The target is a nucleotide pyrophosphohydrolase from Vibrionales: MNSVVYIAGSFKHLDKMEAVKAQLMAAGIETLISAPDQSQGIEGCLARICQADVIYILNFGGYVGKSVAMDIGYALGKEKTVYALEAIDDPDITHLIDGTLNPQQLISMLGESQL

The starting design is a nanobody (VHH), numbered sequentially along its chain: QVQLVESGGGLVQAGGSLRLSCTASGRSFSIVNVAWFRQAPGKERDRVSAIILVNSNTWYHDSVKGRFTISRDNAKNTVYLQMNSLKPEDTAVYYCAARVRALSGRYRFARYWGQGTQVTVSS

The predicted pose of the binder on its target:
């Protein structure tokens, strides 16, 4: 399994991001998240987004904050695949991502052989 | 690589219907999602609808909800866009695009585009 996932989310959801990271890692998927002490905004995340194959937005209740919205913008500019856990309410963002799926569906998609 | 071929475009009166098809061919790839885009003259290319193949989750732009339906036929390796209640504002070149995962190496999911098919809706 060769895919790398970057989990983007608010630091207030760090425990949930770590849980999803552990789930993906247990399935053999290399997984990155933002460090808890990052204060450099979206530019501090550029190398991790560039390294990833899939950007996974761990959002809740339709909400996406400023930092995550900037991660999405950069990921789209780098032509990365972007999925979210839940639908995004913001009309400027919701049609820009590739779709929604939960962590188990993401694992299935990344591990599934089609040919 | 992957080749995408659209079909089903044409000229139709307002209120009418068309069904677009997007057929994928090629080897050594896994398709992860398919989307339909459209581009009217002088406008940016906009996403109209999408489907994630692992779970069949669909998405529709608000301007087409209730009128357009995306679907798949795995046996034919084809994704469809059923377009009902067509309006002159739907006139555009429609493109299918697929995100694919290469079967080897560490690889970003590449997006491949078809050539596009013209849809013209007259009053």
């Amino acid at each position: 399994m060769n895919s790398v996932v970057y989990i983007a989310g608010s630091f207030k959801h760090l425990d949930k991001m770590e849980a999803v990271k552990a789930q993906l890692m247990a399935a053999g998927i290399e997984t990155l998240i933002s460090a808890p002490d990052q204060s450099q905004g979206i530019e501090g995340c550029l190398a991790r987004i560039c390294q990833a194959d899939v950007i996974y937005i761990l959002n809740f209740g339709g909400y996406v904050g400023k930092s995550v919205a900037m991660d999405i913008g950069y990921a789209l500019g780098k032509e990365k695949t972007v999925y979210a856990l839940e639908a995004i309410d913001d009309p400027d963002i919701t049609h820009l991502i590739d779709g929604t799926l939960n962590p188990q569906q993401l694992i299935s998609m990344l591990g599934e052989s089609q040919l | 690589q992957v080749q995408l071929v659209e079909s089903g475009g044409g000229l139709v009166q307002a209120g009418g219907s068309l069904r677009l098809s997007c057929t994928a061919s090629g080897r050594s790839f896994s398709i992860v999602n398919v989307a339909w885009f459209r581009q009217a003259p002088g406008k940016e290319r906009d996403r109209v609808s999408a489907i994630i193949l692992v779970n069949s989750n669909t998405w529709y732009h608000d301007s087409v909800k209730g009128r357009f339906t995306i679907s798949r036929d795995n046996a034919k390796n084809t994704v469809y866009l059923q377009m009902n209640s067509l309006k002159p504002e739907d006139t555009a070149v429609y493109y299918c695009a697929a995100r694919v995962r290469a079967l080897s190496g560490r690889y970003r999911f590449a997006r491949y585009w078809g050539q596009g098919t013209q849809v013209t809706v007259s009053s």

All structures here are computed models, so take every effect on binding as a prediction rather than a measurement.

What happens when Arg99Ala and Phe109Met are made together in the binder's CDR3? The variant is a poorer predicted binder. Arg99 forms a salt bridge with target Asp98, hydrogen bonds to the backbone of Glu79 and Lys80, and rests against Thr81. Binder Phe109 lies against target Val54, Thr81 and Leu110. The variant cannot be placed reliably on the target, and either the lost charge or the lost ring could be responsible.

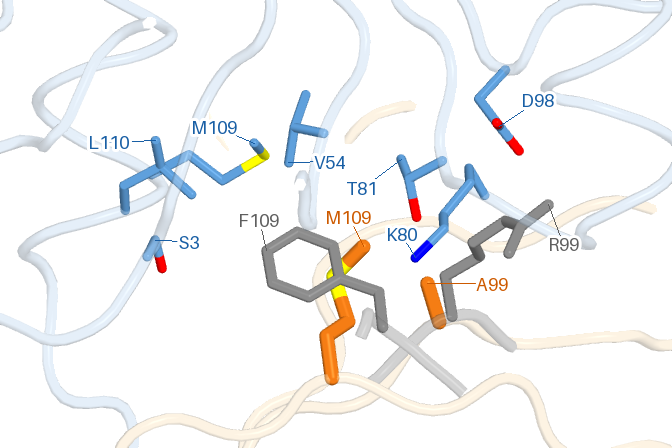
Arg99Ala and Phe109Met, overlaid on the earlier pose near target Val54, Thr81, Asp98 and Leu110, with old side chains gray, new ones orange and target residues blue. Dashes in these pictures mark polar contacts in a single prediction; the text follows the consensus of the predictions, so the two can differ.

How does the starting design respond to Val32Leu in CDR1? It is predicted to bind far more weakly. Val32 makes a hydrophobic contact with Met109 on a target helix, whereas the leucine version has no dependable docking position. Both side chains are nonpolar, so the difficulty is probably shape: leucine reaches farther and branches at a different carbon.

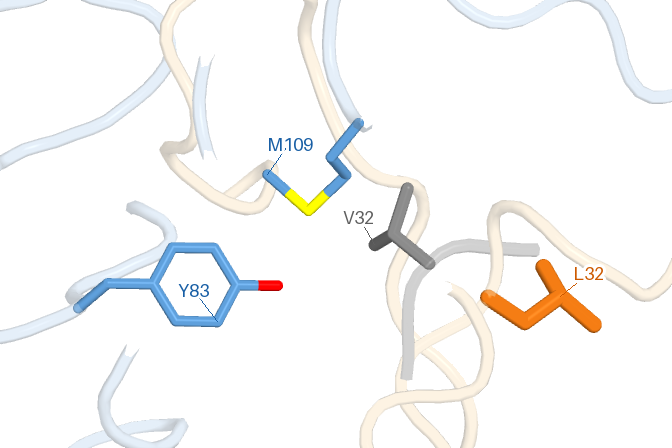
Val32Leu, overlaid on the earlier pose beside target Tyr83 and Met109.

What do Arg101Pro and Tyr107Gln do to CDR3? Together they make a much poorer predicted binder. Arg101 leans on target Leu110, while Tyr107 only grazes target Asp53. With both replaced, the modeled complex becomes uncertain. Proline restricts the backbone and might distort the loop, but this trial cannot separate that effect from the removal of the tyrosine ring.

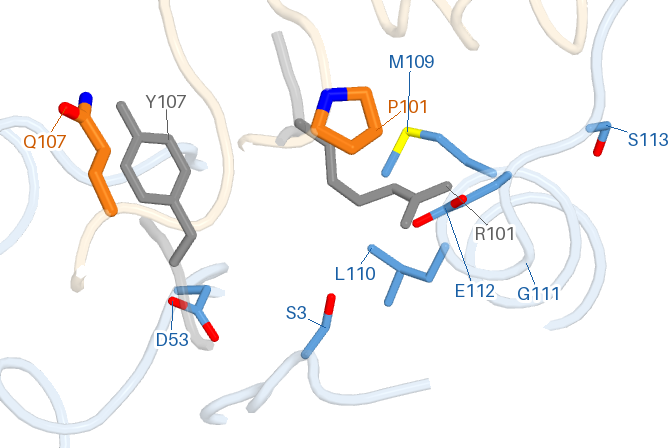
Arg101Pro and Tyr107Gln near target Asp53, Met109 and Leu110.

How does the pair Arg99Asn and Gly105Thr fare in the same loop? Binding is predicted to be far weaker, and no convincing pose emerges. Asparagine can form hydrogen bonds, but it is short and neutral, so it cannot reproduce the salt bridge from Arg99 to target Asp98. Binder Gly105 has no consistent contact with the target, though threonine could limit how the loop bends. Either mutation may contribute.

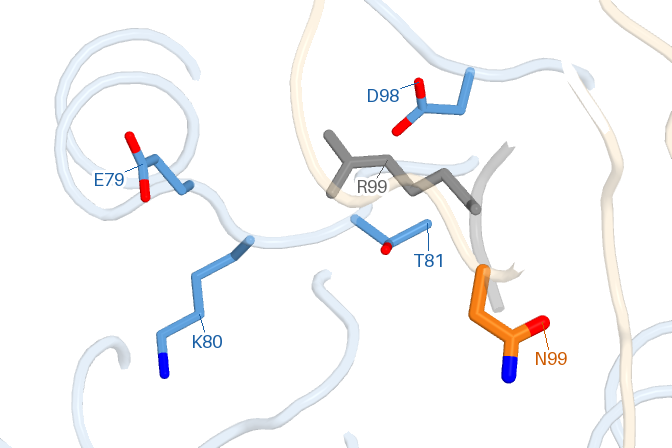
Arg99Asn with target Glu79, Lys80, Thr81 and Asp98.

What about Arg99Leu on its own? This is a far poorer predicted binder, with no trustworthy placement. Leucine might mimic the way arginine's stem lies against target Thr81, but it offers no charge for Asp98 and no side-chain donor for the backbone of Glu79 and Lys80. The single mutation shows that binder position 99 matters, most likely for its polar interactions.

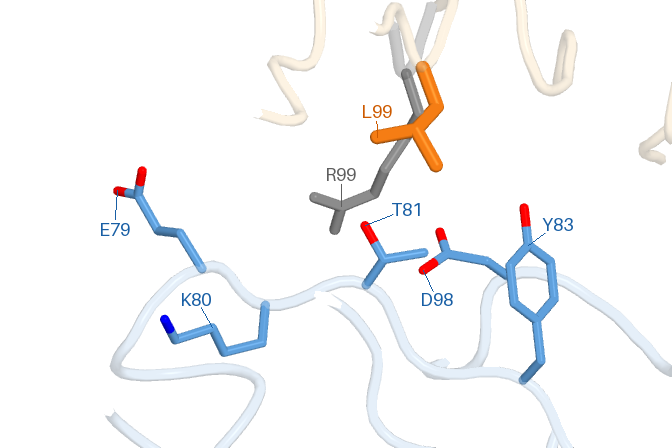
Arg99Leu among target Glu79, Lys80, Thr81, Tyr83 and Asp98.

And what does Arg101Leu do, a little farther along CDR3? The design is predicted to bind more tightly. Arg101 touches target Leu110 without forming a salt bridge. Leu101 keeps that contact and also reaches Ser113 on the same helix. A nonpolar side chain plausibly suits this patch better than an unpaired charge. Arg101Leu is carried forward, and this variant becomes the best design so far.

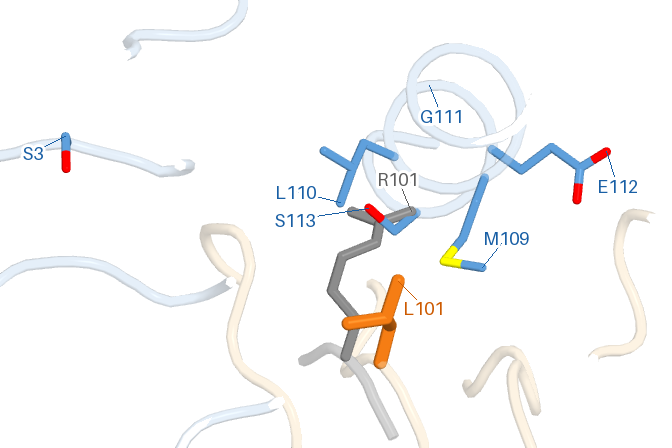
Arg101Leu beside target Met109, Leu110 and Ser113.

With Leu101 in place, what follows from Asn33Ser in CDR1 and Phe109Ile in CDR3? The result is a far poorer predicted binder. Asn33 sits against target Tyr83 and hydrogen bonds to both that residue and the backbone of Asp98. Binder Phe109 covers target Val54, Thr81, Met109 and Leu110. Both replacements are smaller and might leave gaps, but the variant's pose is too uncertain to show which matters.

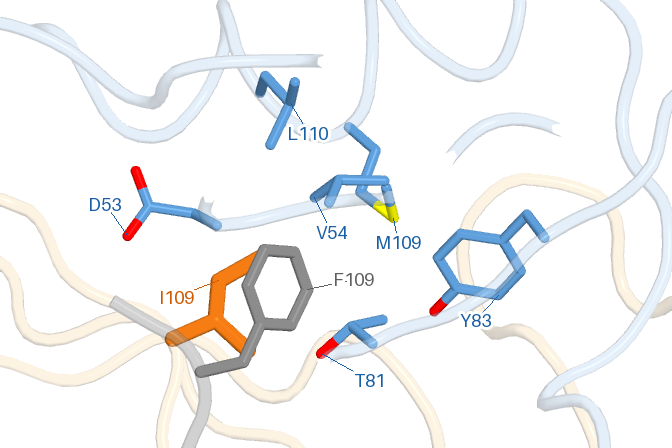
Phe109Ile amid target Val54, Thr81, Tyr83, Met109 and Leu110.

What is the effect of Arg106Tyr in CDR3? The variant is predicted to bind more weakly than the best design so far. Neither the arginine nor the tyrosine holds a lasting contact with the target, so the contacts do not explain the result. The loop's shape or the loss of positive charge could be involved.

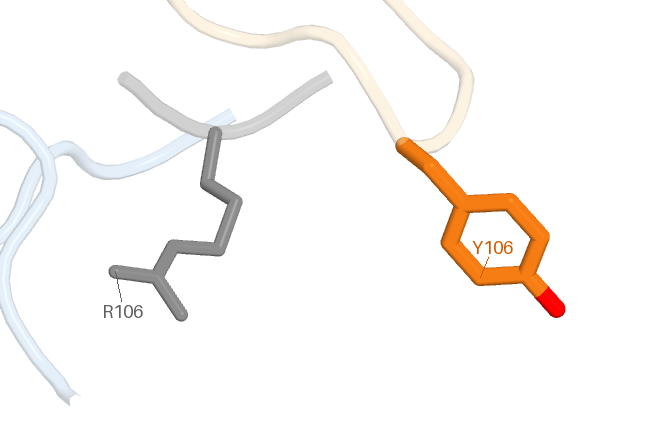
Arg106Tyr, with the old binder overlaid on the new pose and no target residue near enough to draw.

How does Asn57Gln, which lengthens a CDR2 side chain by one carbon, compare? It gives a poorer predicted binder. Like Asn57, Gln57 hydrogen bonds to the backbone and side chain of target Thr100, and it adds packing there. Binder Asn33 also gains a hydrogen bond to target Asp98. However, binder Ile52 loses touch with Thr100, and binder Leu101 with target Ser113. The longer side chain may shift the fit, so that local gains cost packing elsewhere.

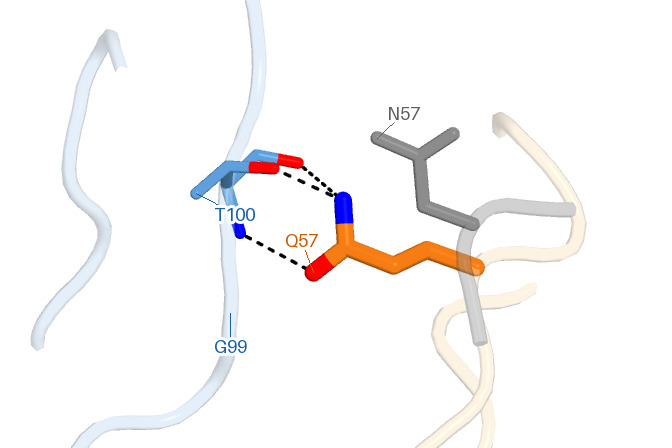
Asn57Gln next to target Gly99 and Thr100.

What comes of combining Val32Leu in CDR1 with Leu103Tyr in CDR3? The pair is predicted to bind much more weakly. Val32 ordinarily meets target Met109, and Leu103 just brushes target Ser113 and Leu115, but the variant finds no reliable pose. Val32Leu alone already caused a large predicted loss in the starting design, so this trial says little about the tyrosine.

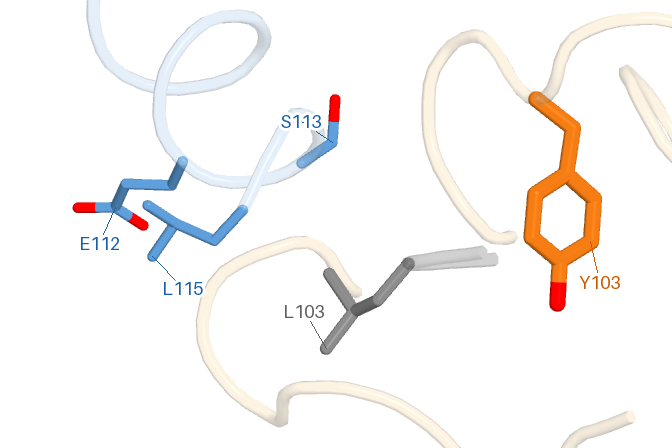
Leu103Tyr, overlaid on the earlier pose near target Glu112, Ser113 and Leu115.

What does Asn55Gly mean for CDR2? It leaves a far poorer predicted binder, whose position on the target is unclear. Asn55 links two parts of the target, hydrogen bonding to the loop backbone at Thr100 and to Gln105 in a helix, against which it also packs. Glycine has no side chain to span that gap and may loosen the binder's loop as well.

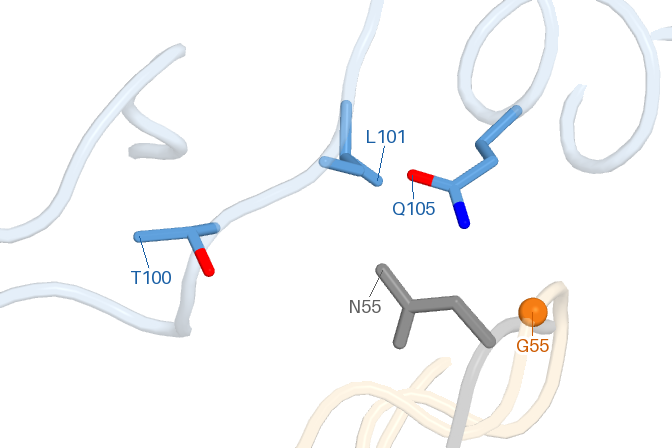
Asn55Gly near target Thr100, Leu101 and Gln105.

Staying in CDR2, how does Ile52Asn turn out? The prediction is for much weaker binding. Ile52 nestles against target Tyr83, Gly99 and Thr100, where a strand lies beside a loop. With asparagine, the model no longer settles on a credible complex. A polar amide is probably a bad substitute for a branched hydrocarbon here, since burying it costs energy unless it finds hydrogen-bond partners.

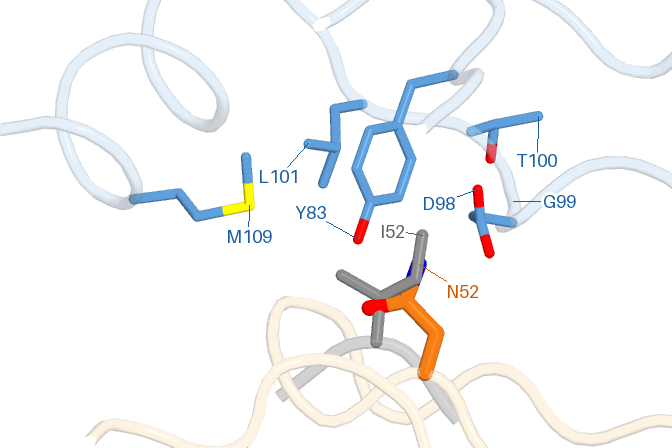
Ile52Asn among target Tyr83, Asp98, Gly99, Thr100 and Met109.

What if Leu101Phe and Phe109Ile are made together in CDR3? This variant is a much poorer predicted binder and has no well-defined pose. Leu101 fits against target Leu110 and Ser113, and binder Phe109 shares Leu110 while also contacting Val54, Thr81 and Met109. Both positions stay hydrophobic, which suggests that shape matters too. A ring might crowd position 101, or isoleucine might underfill position 109; neither is tested alone.

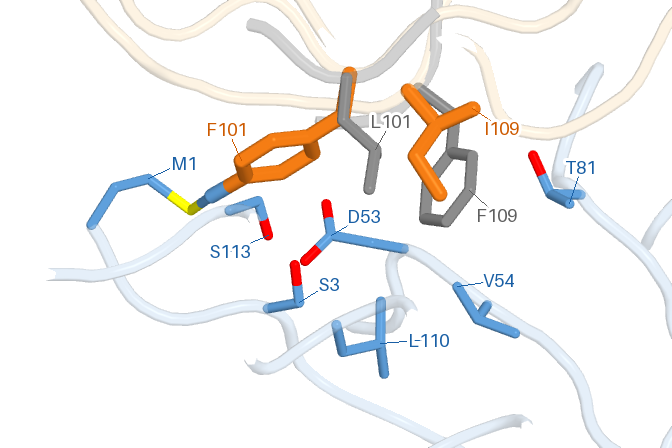
Leu101Phe and Phe109Ile near target Val54, Thr81, Leu110 and Ser113.

Where does Asn57Arg in CDR2 lead? The design is predicted to bind far more weakly. Asn57 hydrogen bonds to target Thr100 through that residue's backbone and side chain, while the arginine version cannot be docked with any certainty. Taken with the glutamine result, this suggests a short-range contact that suits a compact amide better than a longer side chain.

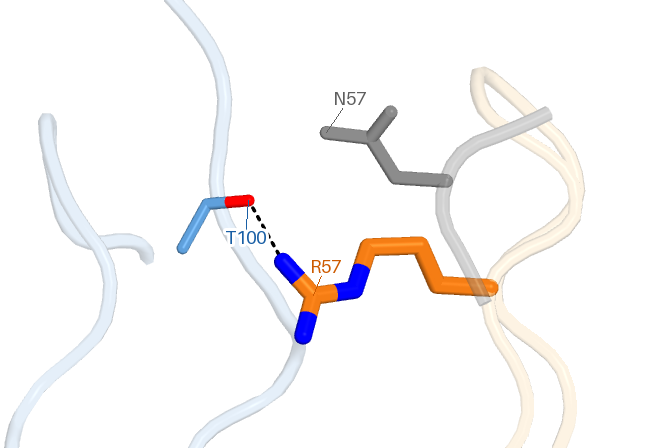
Asn57Arg beside target Thr100.

What does Asn33Ser do by itself in CDR1? A far poorer predicted binder results, again without a dependable pose. Serine is polar but probably too short to join target Tyr83 and the backbone of Asp98 as asparagine does. This mutation alone could account for the earlier loss when it was paired with Phe109Ile, so that trial is weak evidence about binder position 109.

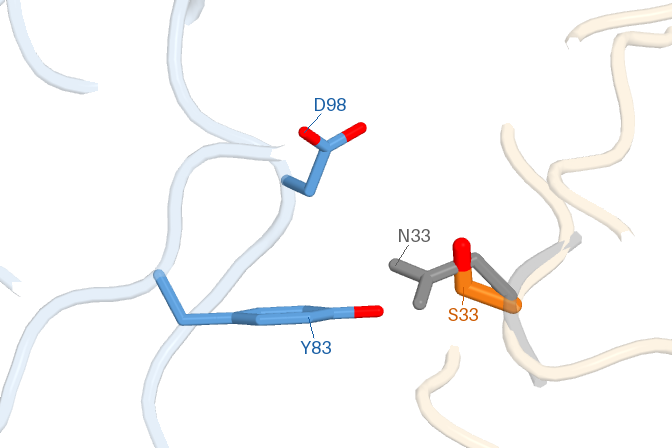
Asn33Ser with target Tyr83 and Asp98.

How does the binder take Arg99Gly in CDR3? It is predicted to bind much more weakly. In the best design so far, Arg99 pairs with target Asp98, hydrogen bonds to Thr81 and the backbone of Lys80, and lies against Thr81. Glycine removes the whole side chain, and the placement becomes doubtful. Like alanine, asparagine and leucine, it leaves Asp98 without this positive partner.

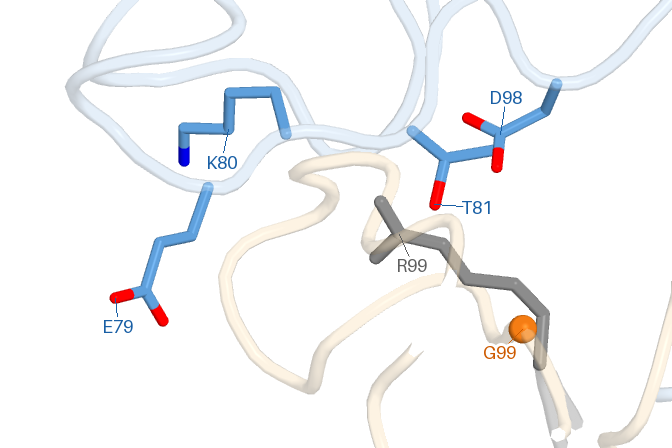
Arg99Gly, overlaid on the earlier pose near target Glu79, Lys80, Thr81 and Asp98.

What do Arg99Lys and Leu103Tyr do together in CDR3? They make a far better predicted binder, and both are kept. Lys99 preserves the salt bridge to target Asp98 and the hydrogen bond to Thr81, though it gives up the Lys80 backbone bond and the packing on Thr81. Tyr103 rests against target Gln114, whereas leucine only skimmed Ser113 and Leu115.

The rest of the loop adjusts too. Binder Leu101 gains target Met109, and binder Arg106 now hydrogen bonds to the backbone of target Ser3 and Gln51, while binder Phe109 loses target Leu110. Keeping the charge while extending contact along the helix may explain the gain, but neither mutation can be credited alone.

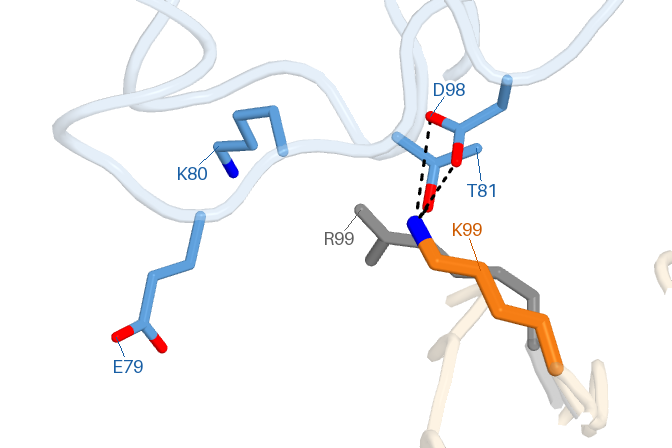
Arg99Lys with target Glu79, Lys80, Thr81 and Asp98.

The best design overall carries Arg99Lys, Arg101Leu and Leu103Tyr. It is predicted to bind far more tightly than the starting design, with a confidently modeled interface. Its sequence is: QVQLVESGGGLVQAGGSLRLSCTASGRSFSIVNVAWFRQAPGKERDRVSAIILVNSNTWYHDSVKGRFTISRDNAKNTVYLQMNSLKPEDTAVYYCAAKVLAYSGRYRFARYWGQGTQVTVSS

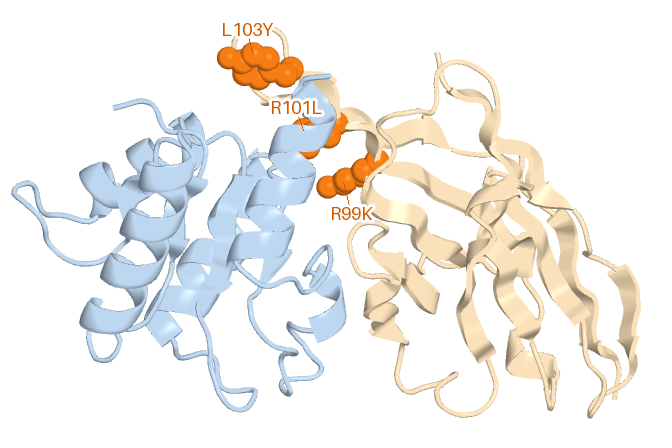
The final complex, with the target pale blue, the binder pale orange and side chains that differ from the start shown as orange spheres.

For this target, the predictions favor a long, positively charged side chain at binder position 99, facing target Asp98 and Thr81. Every variant with a neutral residue there lost ground. They also favor asparagine at binder positions 33, 55 and 57, for hydrogen bonds to target Tyr83, Asp98, Thr100 and Gln105. These polar contacts sit alongside close nonpolar packing: binder Val32 against target Met109, binder Ile52 against target Tyr83, Gly99 and Thr100, and binder Leu101 against the helix bearing Met109, Leu110 and Ser113.

The final model also supports binder Tyr103 and Tyr107 at target Gln114, and binder Phe109 over target Val54, Thr81 and Tyr83, although these positions were only changed in pairs. Binder Arg106 ends up in a salt bridge with target Asp53. Binder Arg47 and Trp59, never varied, engage the target stretch from Thr94 to Ile97.

In the binder, the predictions argue against removing the charge at 99 or 106, shortening the side chains at 33 and 55, lengthening those at 32 and 57, and putting a polar amide at 52. The favored design keeps these close fits in CDR1 and CDR2 and makes its changes in CDR3.